Substitutions in a minibinder against Pseudomonas HxsD

Target, the His-Xaa-Ser system protein HxsD (possibly one domain of it): MTWPVTLKLDSAAYPLSVVQRTAYSLADAVAIQVGIEATQISITARPAEARLTLSPEQARSLILQHLNDFALRDHINHETAGLRVVLARAALAGCGVSQ

Starting minibinder, 93 residues: GMEKIKKKVDEIVELMKGYDPPEAELFKIVYEKSSLEGFKNTSEEALKIVEDVLKKLNQLRSPEMKKEYSGYKKFLEKLEILLKELIKEIENN

This is the structural model for those sequences.
Amino acid sequence: MTWPVTLKLDSAAYPLSVVQRTAYSLADAVAIQVGIEATQISITARPAEARLTLSPEQARSLILQHLNDFALRDHINHETAGLRVVLARAALAGCGVSQ
Amino acid sequence: GMEKIKKKVDEIVELMKGYDPPEAELFKIVYEKSSLEGFKNTSEEALKIVEDVLKKLNQLRSPEMKKEYSGYKKFLEKLEILLKELIKEIENN
């Protein structure tokens, strides 16, 4: 594997906000360029200017780890908010109040 | 019977108070105001959400994020057990 590291991502699985957070979180290690093509988001990554010891394989793994963790964090936050909605809706229905 | 259901509801409310008092109060209101069948259905919906969140929490790889969510994960693991027991008690009623 050689530089640059490239990834093609489905924007449904990895929304632009997740990709941008990943790029920001890794700015000290990798310089990330983000491209948008319809439903795909592309990443092109090169070593940050002072980070010549990072291999392309290490960079790819680090990018994927951050992408997956940020995507999972978004899903966790959404699902957690859903619990309160379920309970509130049921409480209102039990009291004879529709939403 | 109904004593066992009430005991389990009290356990869930106490657990939830320690994490999110508004959700604890909502759970208590649902128990008090809903039919038993409605309360079971709501509890099953809550359980599905808890299970889905736990599945995602178990997929986190970053040590920093695992540590950040460790307390919430422990809370959800306890809540999952209590909800399963509650649903079982309702079904046995």

The site was a helical stretch of the target from Q65 to C95. Its first part, rich in charged and polar residues such as D69, R73, E79 and T80, faced binder helices 3 and 4 and the loop between them. Further along, L83, V86, L87 and several alanines formed a hydrophobic surface, bordered by R84, that met binder helices 2 and 3.

Nothing here was measured: the structures and all effects on binding were computed. Each variant was compared with the template, the best design up to that point, and its substitutions were carried forward only if it ranked better. Residues below are the binder's unless assigned to the target.

1. Y72V replaced a helix 4 tyrosine that lay against target T80 and hydrogen-bonded to it. The variant ranked worse. The model could not place the binder with confidence, so the reason is uncertain, but valine has neither the reach of the ring nor a hydroxyl.

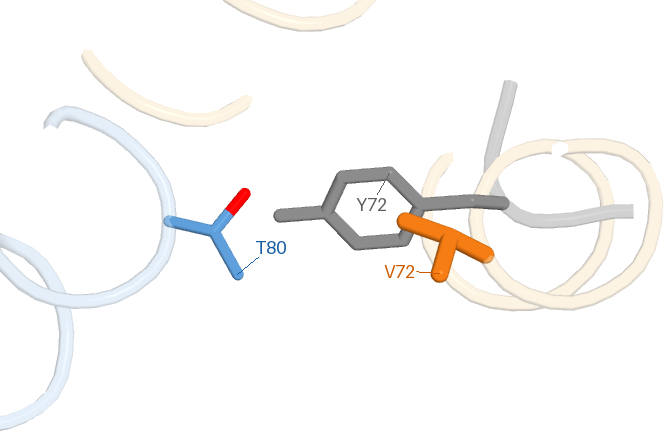
Y72V beside target T80, with the old side chain in gray, the new one in orange and the target in blue. Each close-up shows one of several predicted models, with close polar atoms joined by dashes; the discussion ignores those that don't recur across predictions.

2. E23L changed a helix 2 glutamate that touched target L83 and formed a salt bridge with target R84. It was predicted to boost binding and entered the template. Leucine kept contact with both residues and reached target L87, which F27 now met as well. Fuller coverage of the hydrophobic surface probably outweighed the lost charge pair.

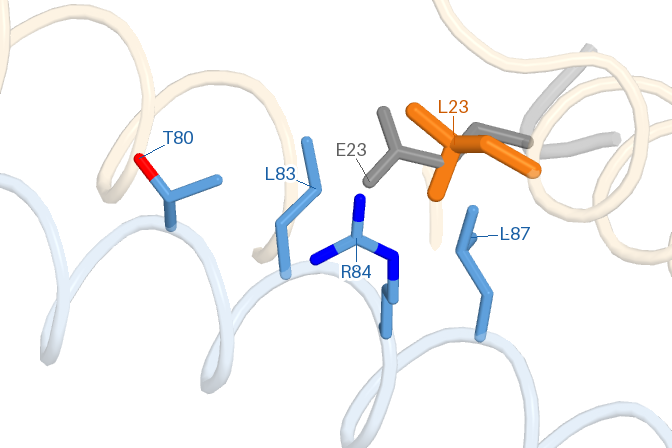
E23L with target T80, L83, R84 and L87.

3. E68L removed the helix 4 carboxylate that paired with target R73. The result was a predicted loss. Leucine only grazed the arginine, so this time a salt bridge seems to have been given up with little packing in return.

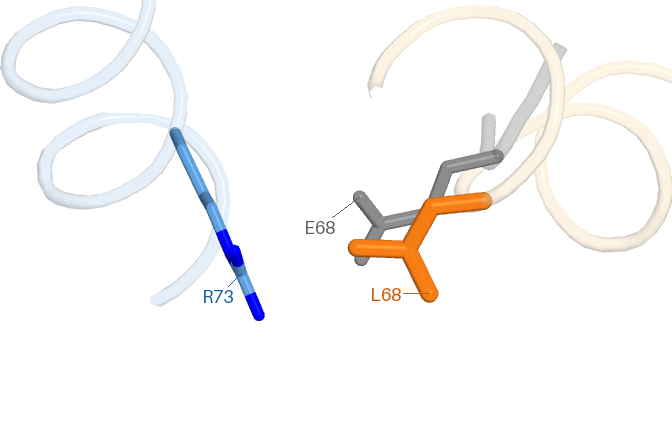
E68L beside target R73.

4. K4E reversed a charge on helix 1, at a position with no consistent target contact. The ranking was essentially unchanged. The glutamate also stayed off the target, while elsewhere K56 gained a salt bridge to target E79 and R61 lost contact with target Q65, with no apparent net effect.

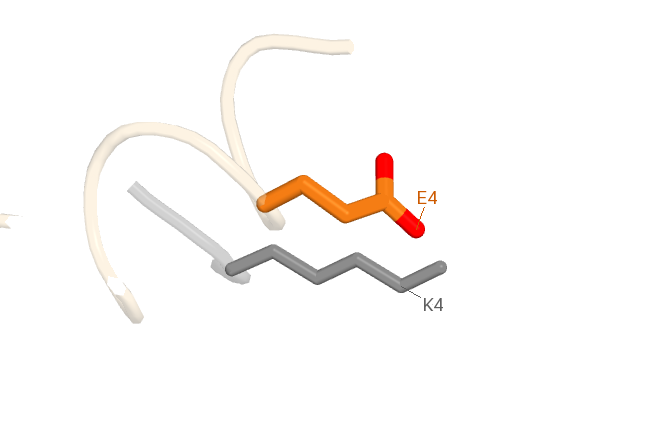
K4E, with no target residue near enough to be drawn.

5. I49F put an aromatic ring on helix 3, where isoleucine rested on target L83 and V86. This was predicted to diminish binding. Phenylalanine retained those neighbours and added target G82, so lost contacts do not explain the result. The ring may have been too bulky to sit comfortably against the target helix.

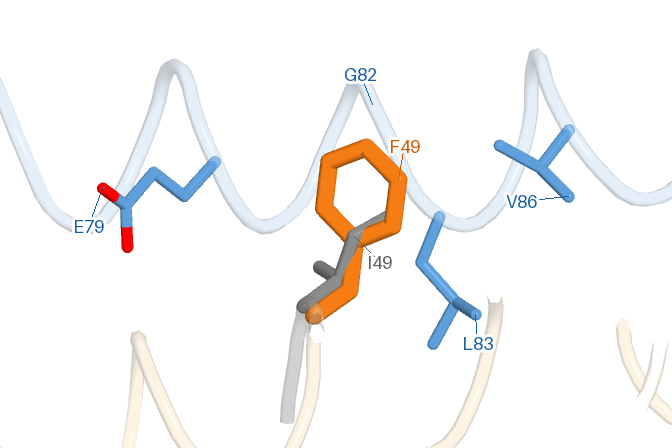
I49F with target E79, G82, L83 and V86.

6. R61E/S62N altered adjacent loop residues that both made backbone hydrogen bonds to target D69, with R61 also touching target Q65. The pair was predicted to be tolerated. N62 hydrogen-bonded to target D69, but E61 made no lasting contact and L60 drew away from that aspartate. The K56 bridge to target E79 appeared again, and gains and losses may have balanced.

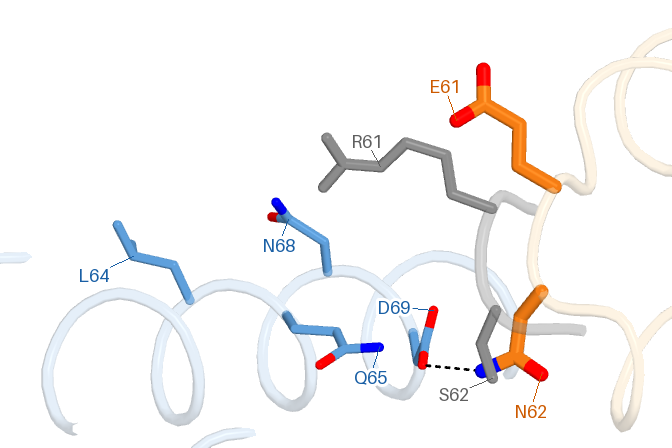
R61E/S62N with target L64, Q65, N68 and D69.

7. L26F enlarged a helix 2 residue lying over target L87 and A88. It ranked level with the template. The ring extended to target A91 while V30 lost target L87, which suggests that packing was redistributed more than increased.

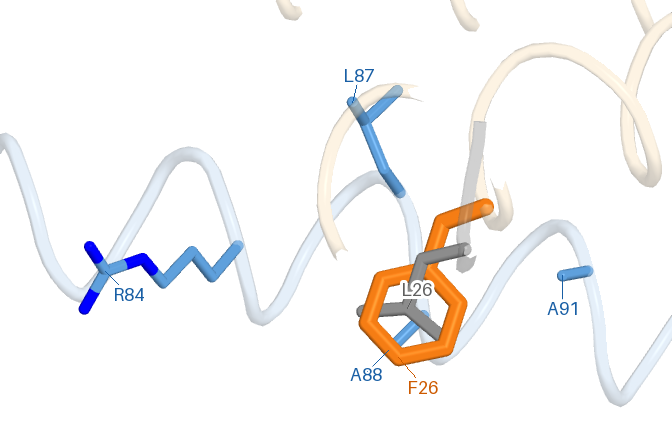
L26F with target R84, L87, A88 and A91.

8. V30A trimmed the helix 2 valine that covered target L87, A90 and A91. Predicted binding hardly moved. Alanine only brushed these residues, and I49 lost contact with target V86. The valine's bulk was apparently dispensable, although the K56 bridge, present here too, could have offset a loss.

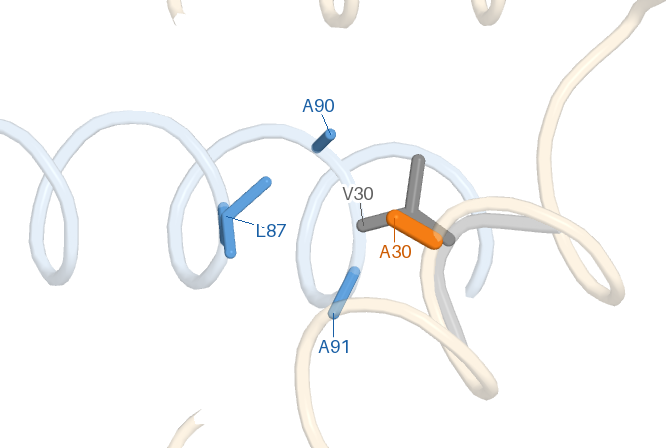
V30A with target L87, A90 and A91.

9. Q59F/R61K returned to the loop, where Q59 skimmed target D69 and L72, and R61 touched target Q65 and made a backbone hydrogen bond to target D69. The model found the combination neutral. F59 scarcely reached target L72, and K61 kept only the backbone bond. The ring probably buried too little surface to matter.

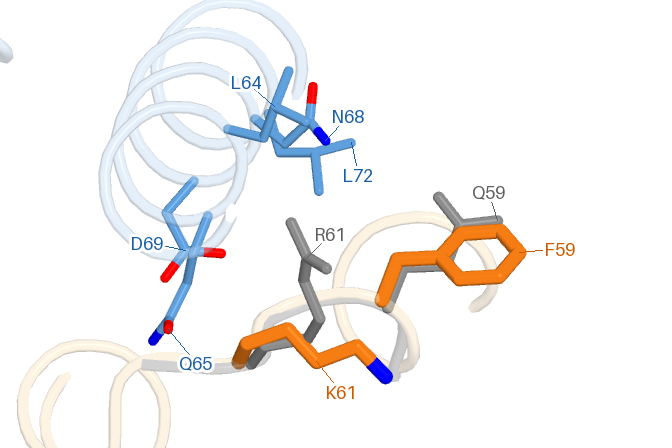
Q59F/R61K with target L64, Q65, N68, D69 and L72.

10. R61Y changed that arginine alone, next to target Q65 and D69. It too was predicted to be tolerated. Tyrosine held no stable contact with the target, implying that the arginine's interactions contributed little.

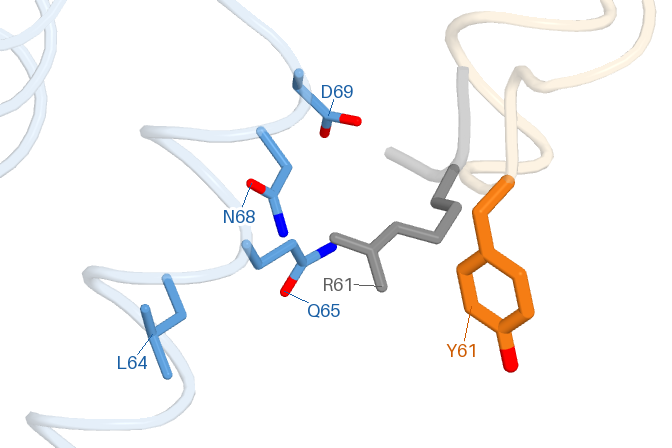
R61Y with target L64, Q65, N68 and D69.

11. D20S took the charge from a loop residue salt-bridged to target R84. There was no clear predicted gain or loss. Serine hydrogen-bonded to the same arginine, so a neutral polar partner appeared sufficient here.

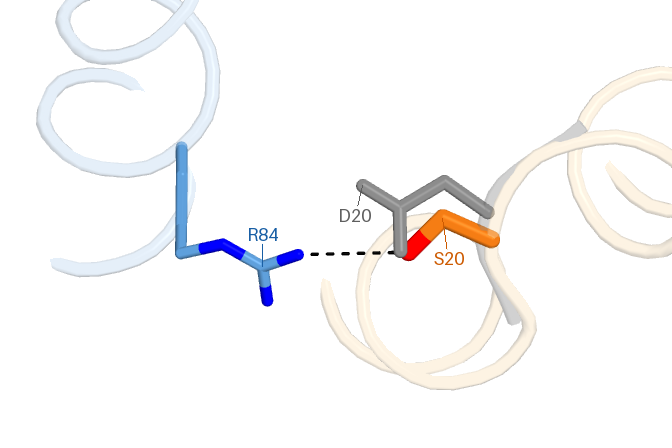
D20S beside target R84.

12. V53M lengthened a helix 3 side chain that sat against target E79. It was predicted to be severely damaging. No reliable arrangement of the complex emerged, leaving no new contacts to interpret. Possibly the helices approached too closely here to accommodate a long methionine.

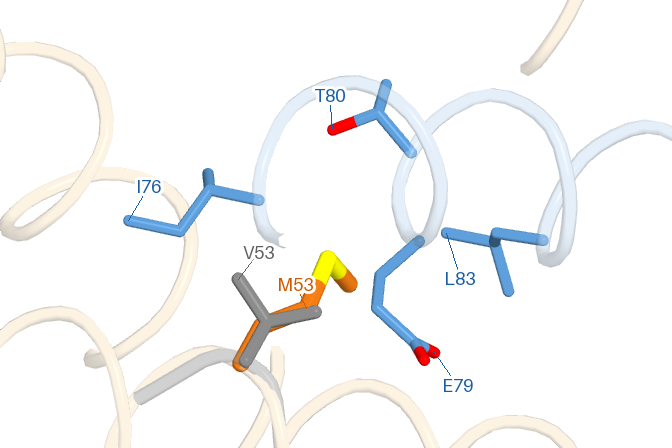
V53M with target I76, E79, T80 and L83.

13. L57I moved the branch point of a helix 3 residue in contact with target I76. The variant ranked better and became the template. Isoleucine stayed on target I76, S62 gained a hydrogen bond to target D69, and K56 bridged to target E79. That bridge had also appeared in neutral variants, making it a weak explanation. Branching nearer the backbone may have seated the helix and adjoining loop more snugly.

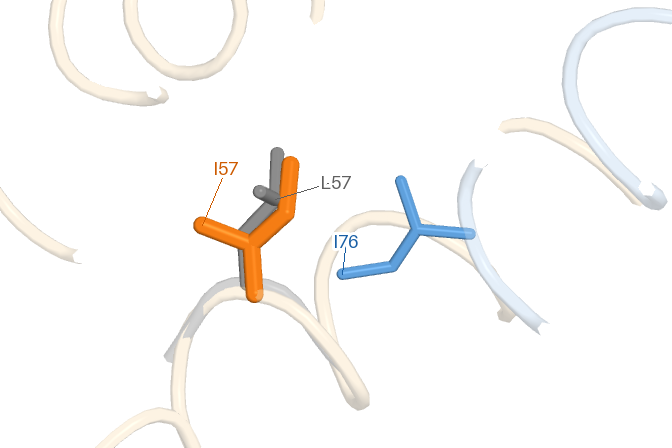
L57I beside target I76.

14. P22E/V53I replaced a helix 2 proline at the fringe of target R84, along with the helix 3 valine against target E79. The pair gave a predicted gain, and both substitutions were carried forward. E22 formed a salt bridge with target R84, I53 remained on target E79, and I49 now reached that glutamate too. Either the charge pair or the fuller packing could be responsible, since neither substitution was tried alone. Unlike methionine, isoleucine preserves valine's β-branched shape, which may be why it fitted.

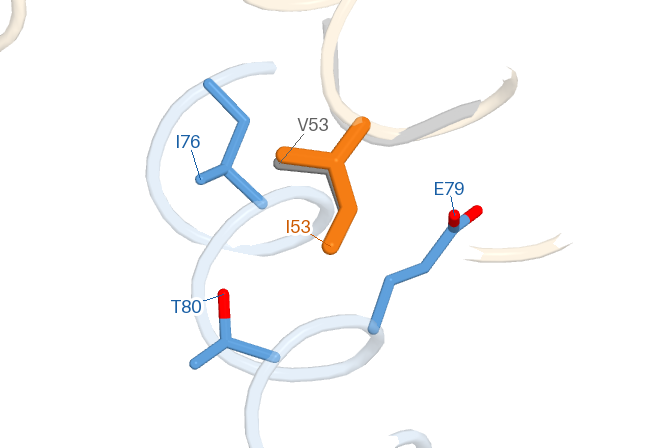
V53I with target I76, E79 and T80.

15. S62H introduced a ring at the loop serine that made a backbone hydrogen bond to target D69. By the model, this variant was less likely to bind. Yet histidine kept that bond and hydrogen-bonded to target H66, and E68 regained a salt bridge to target R73 that the template had lost. The contacts do not account for the outcome, though the loop may accept serine or asparagine more easily than a larger ring.

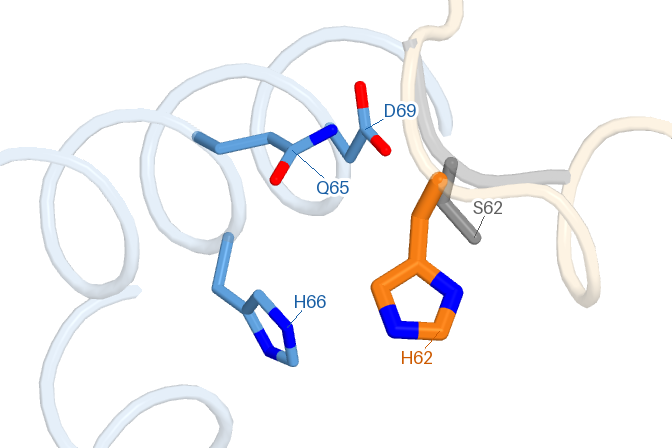
S62H with target Q65, H66 and D69.

16. E45T shortened and neutralized a helix 3 residue leaning on target V86. It ranked about the same as the template. Threonine maintained the contact, which apparently did not depend on a charge.

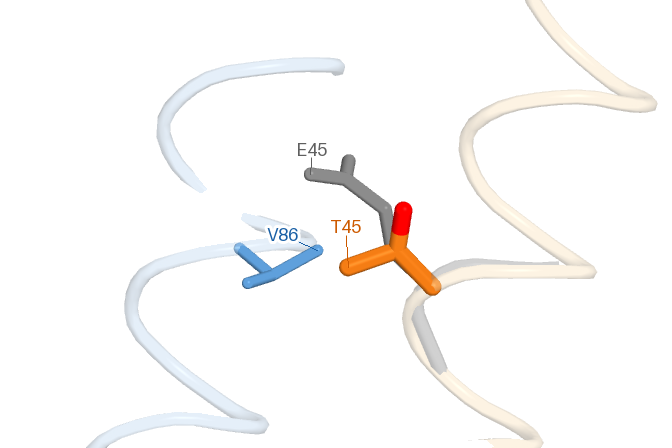
E45T beside target V86.

17. A46I added bulk on helix 3, where alanine only just reached target L83. Predicted binding was little changed. Isoleucine engaged target L83, V86 and L87, but I49 lost target V86. As with L26F, one side chain seems to have gained surface at a neighbour's expense.

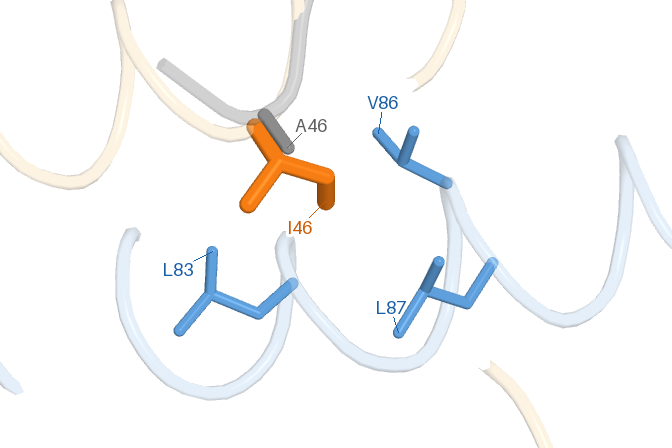
A46I with target L83, V86 and L87.

18. E45V/Q59V replaced the helix 3 glutamate on target V86 and the loop glutamine, which by now rested on target L72. Together they were predicted to diminish binding. Each valine kept its predecessor's partner, so the contacts offer no explanation. Valine's low helix propensity at 45 or the loss of polar surface might have mattered, but the two substitutions were not separated.

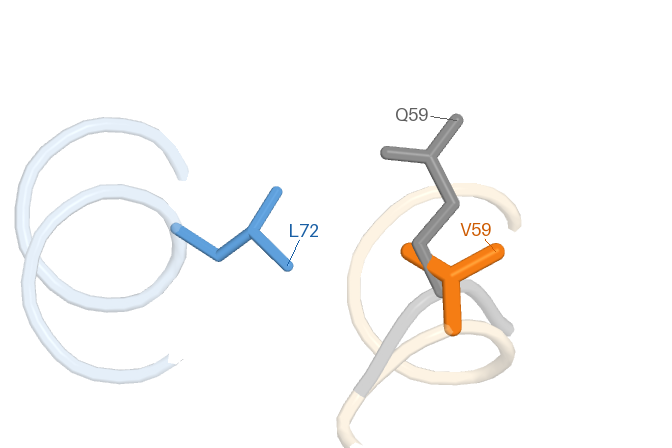
Q59V beside target L72.

The best design was variant 14, which carried P22E/E23L/V53I/L57I. It ranked far better than the start, and its interface was predicted with confidence.

Final sequence: GMEKIKKKVDEIVELMKGYDPELAELFKIVYEKSSLEGFKNTSEEALKIVEDILKKINQLRSPEMKKEYSGYKKFLEKLEILLKELIKEIENN

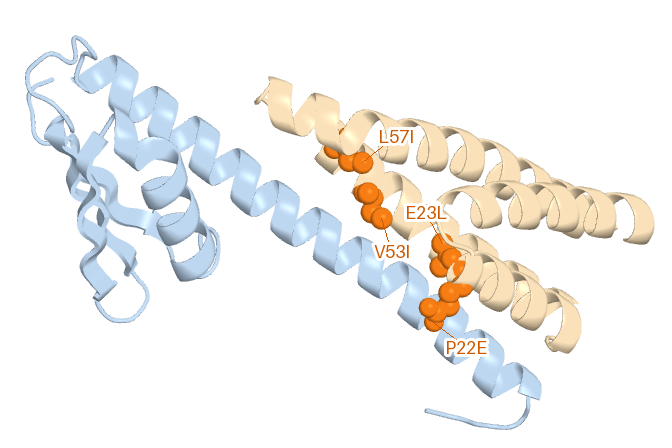
The whole final complex, with the target in pale blue, the binder in pale orange and side chains that differ from the start as orange spheres.

Taken together, the predictions favored aliphatic side chains of well-matched size along the target helix. These were leucine at 23 against target L83 and L87, and isoleucines at 49, 53 and 57 along the stretch from target I76 to V86, with I53 supported only in combination with E22. L26, F27, I29 and V30 continued the hydrophobic cover toward target A91, and positions 26 and 30 allowed some change in size.

Around this core, the model favored polar partners: tyrosine at 72 for target T80, a small residue at 62 beside target D69, and acidic or hydrogen-bonding residues at 20 and 22 for target R84. Glutamate was preferred to leucine at 68, although its bridge to target R73 did not persist in the best design. Position 61 was permissive.

The changes to avoid, by these predictions, were above all methionine at 53, and also phenylalanine at 49, histidine at 62, leucine at 68, valine at 72, and valines at 45 and 59 together. Larger side chains often reached more of the target without ranking better, so fit appeared to matter more than added contact.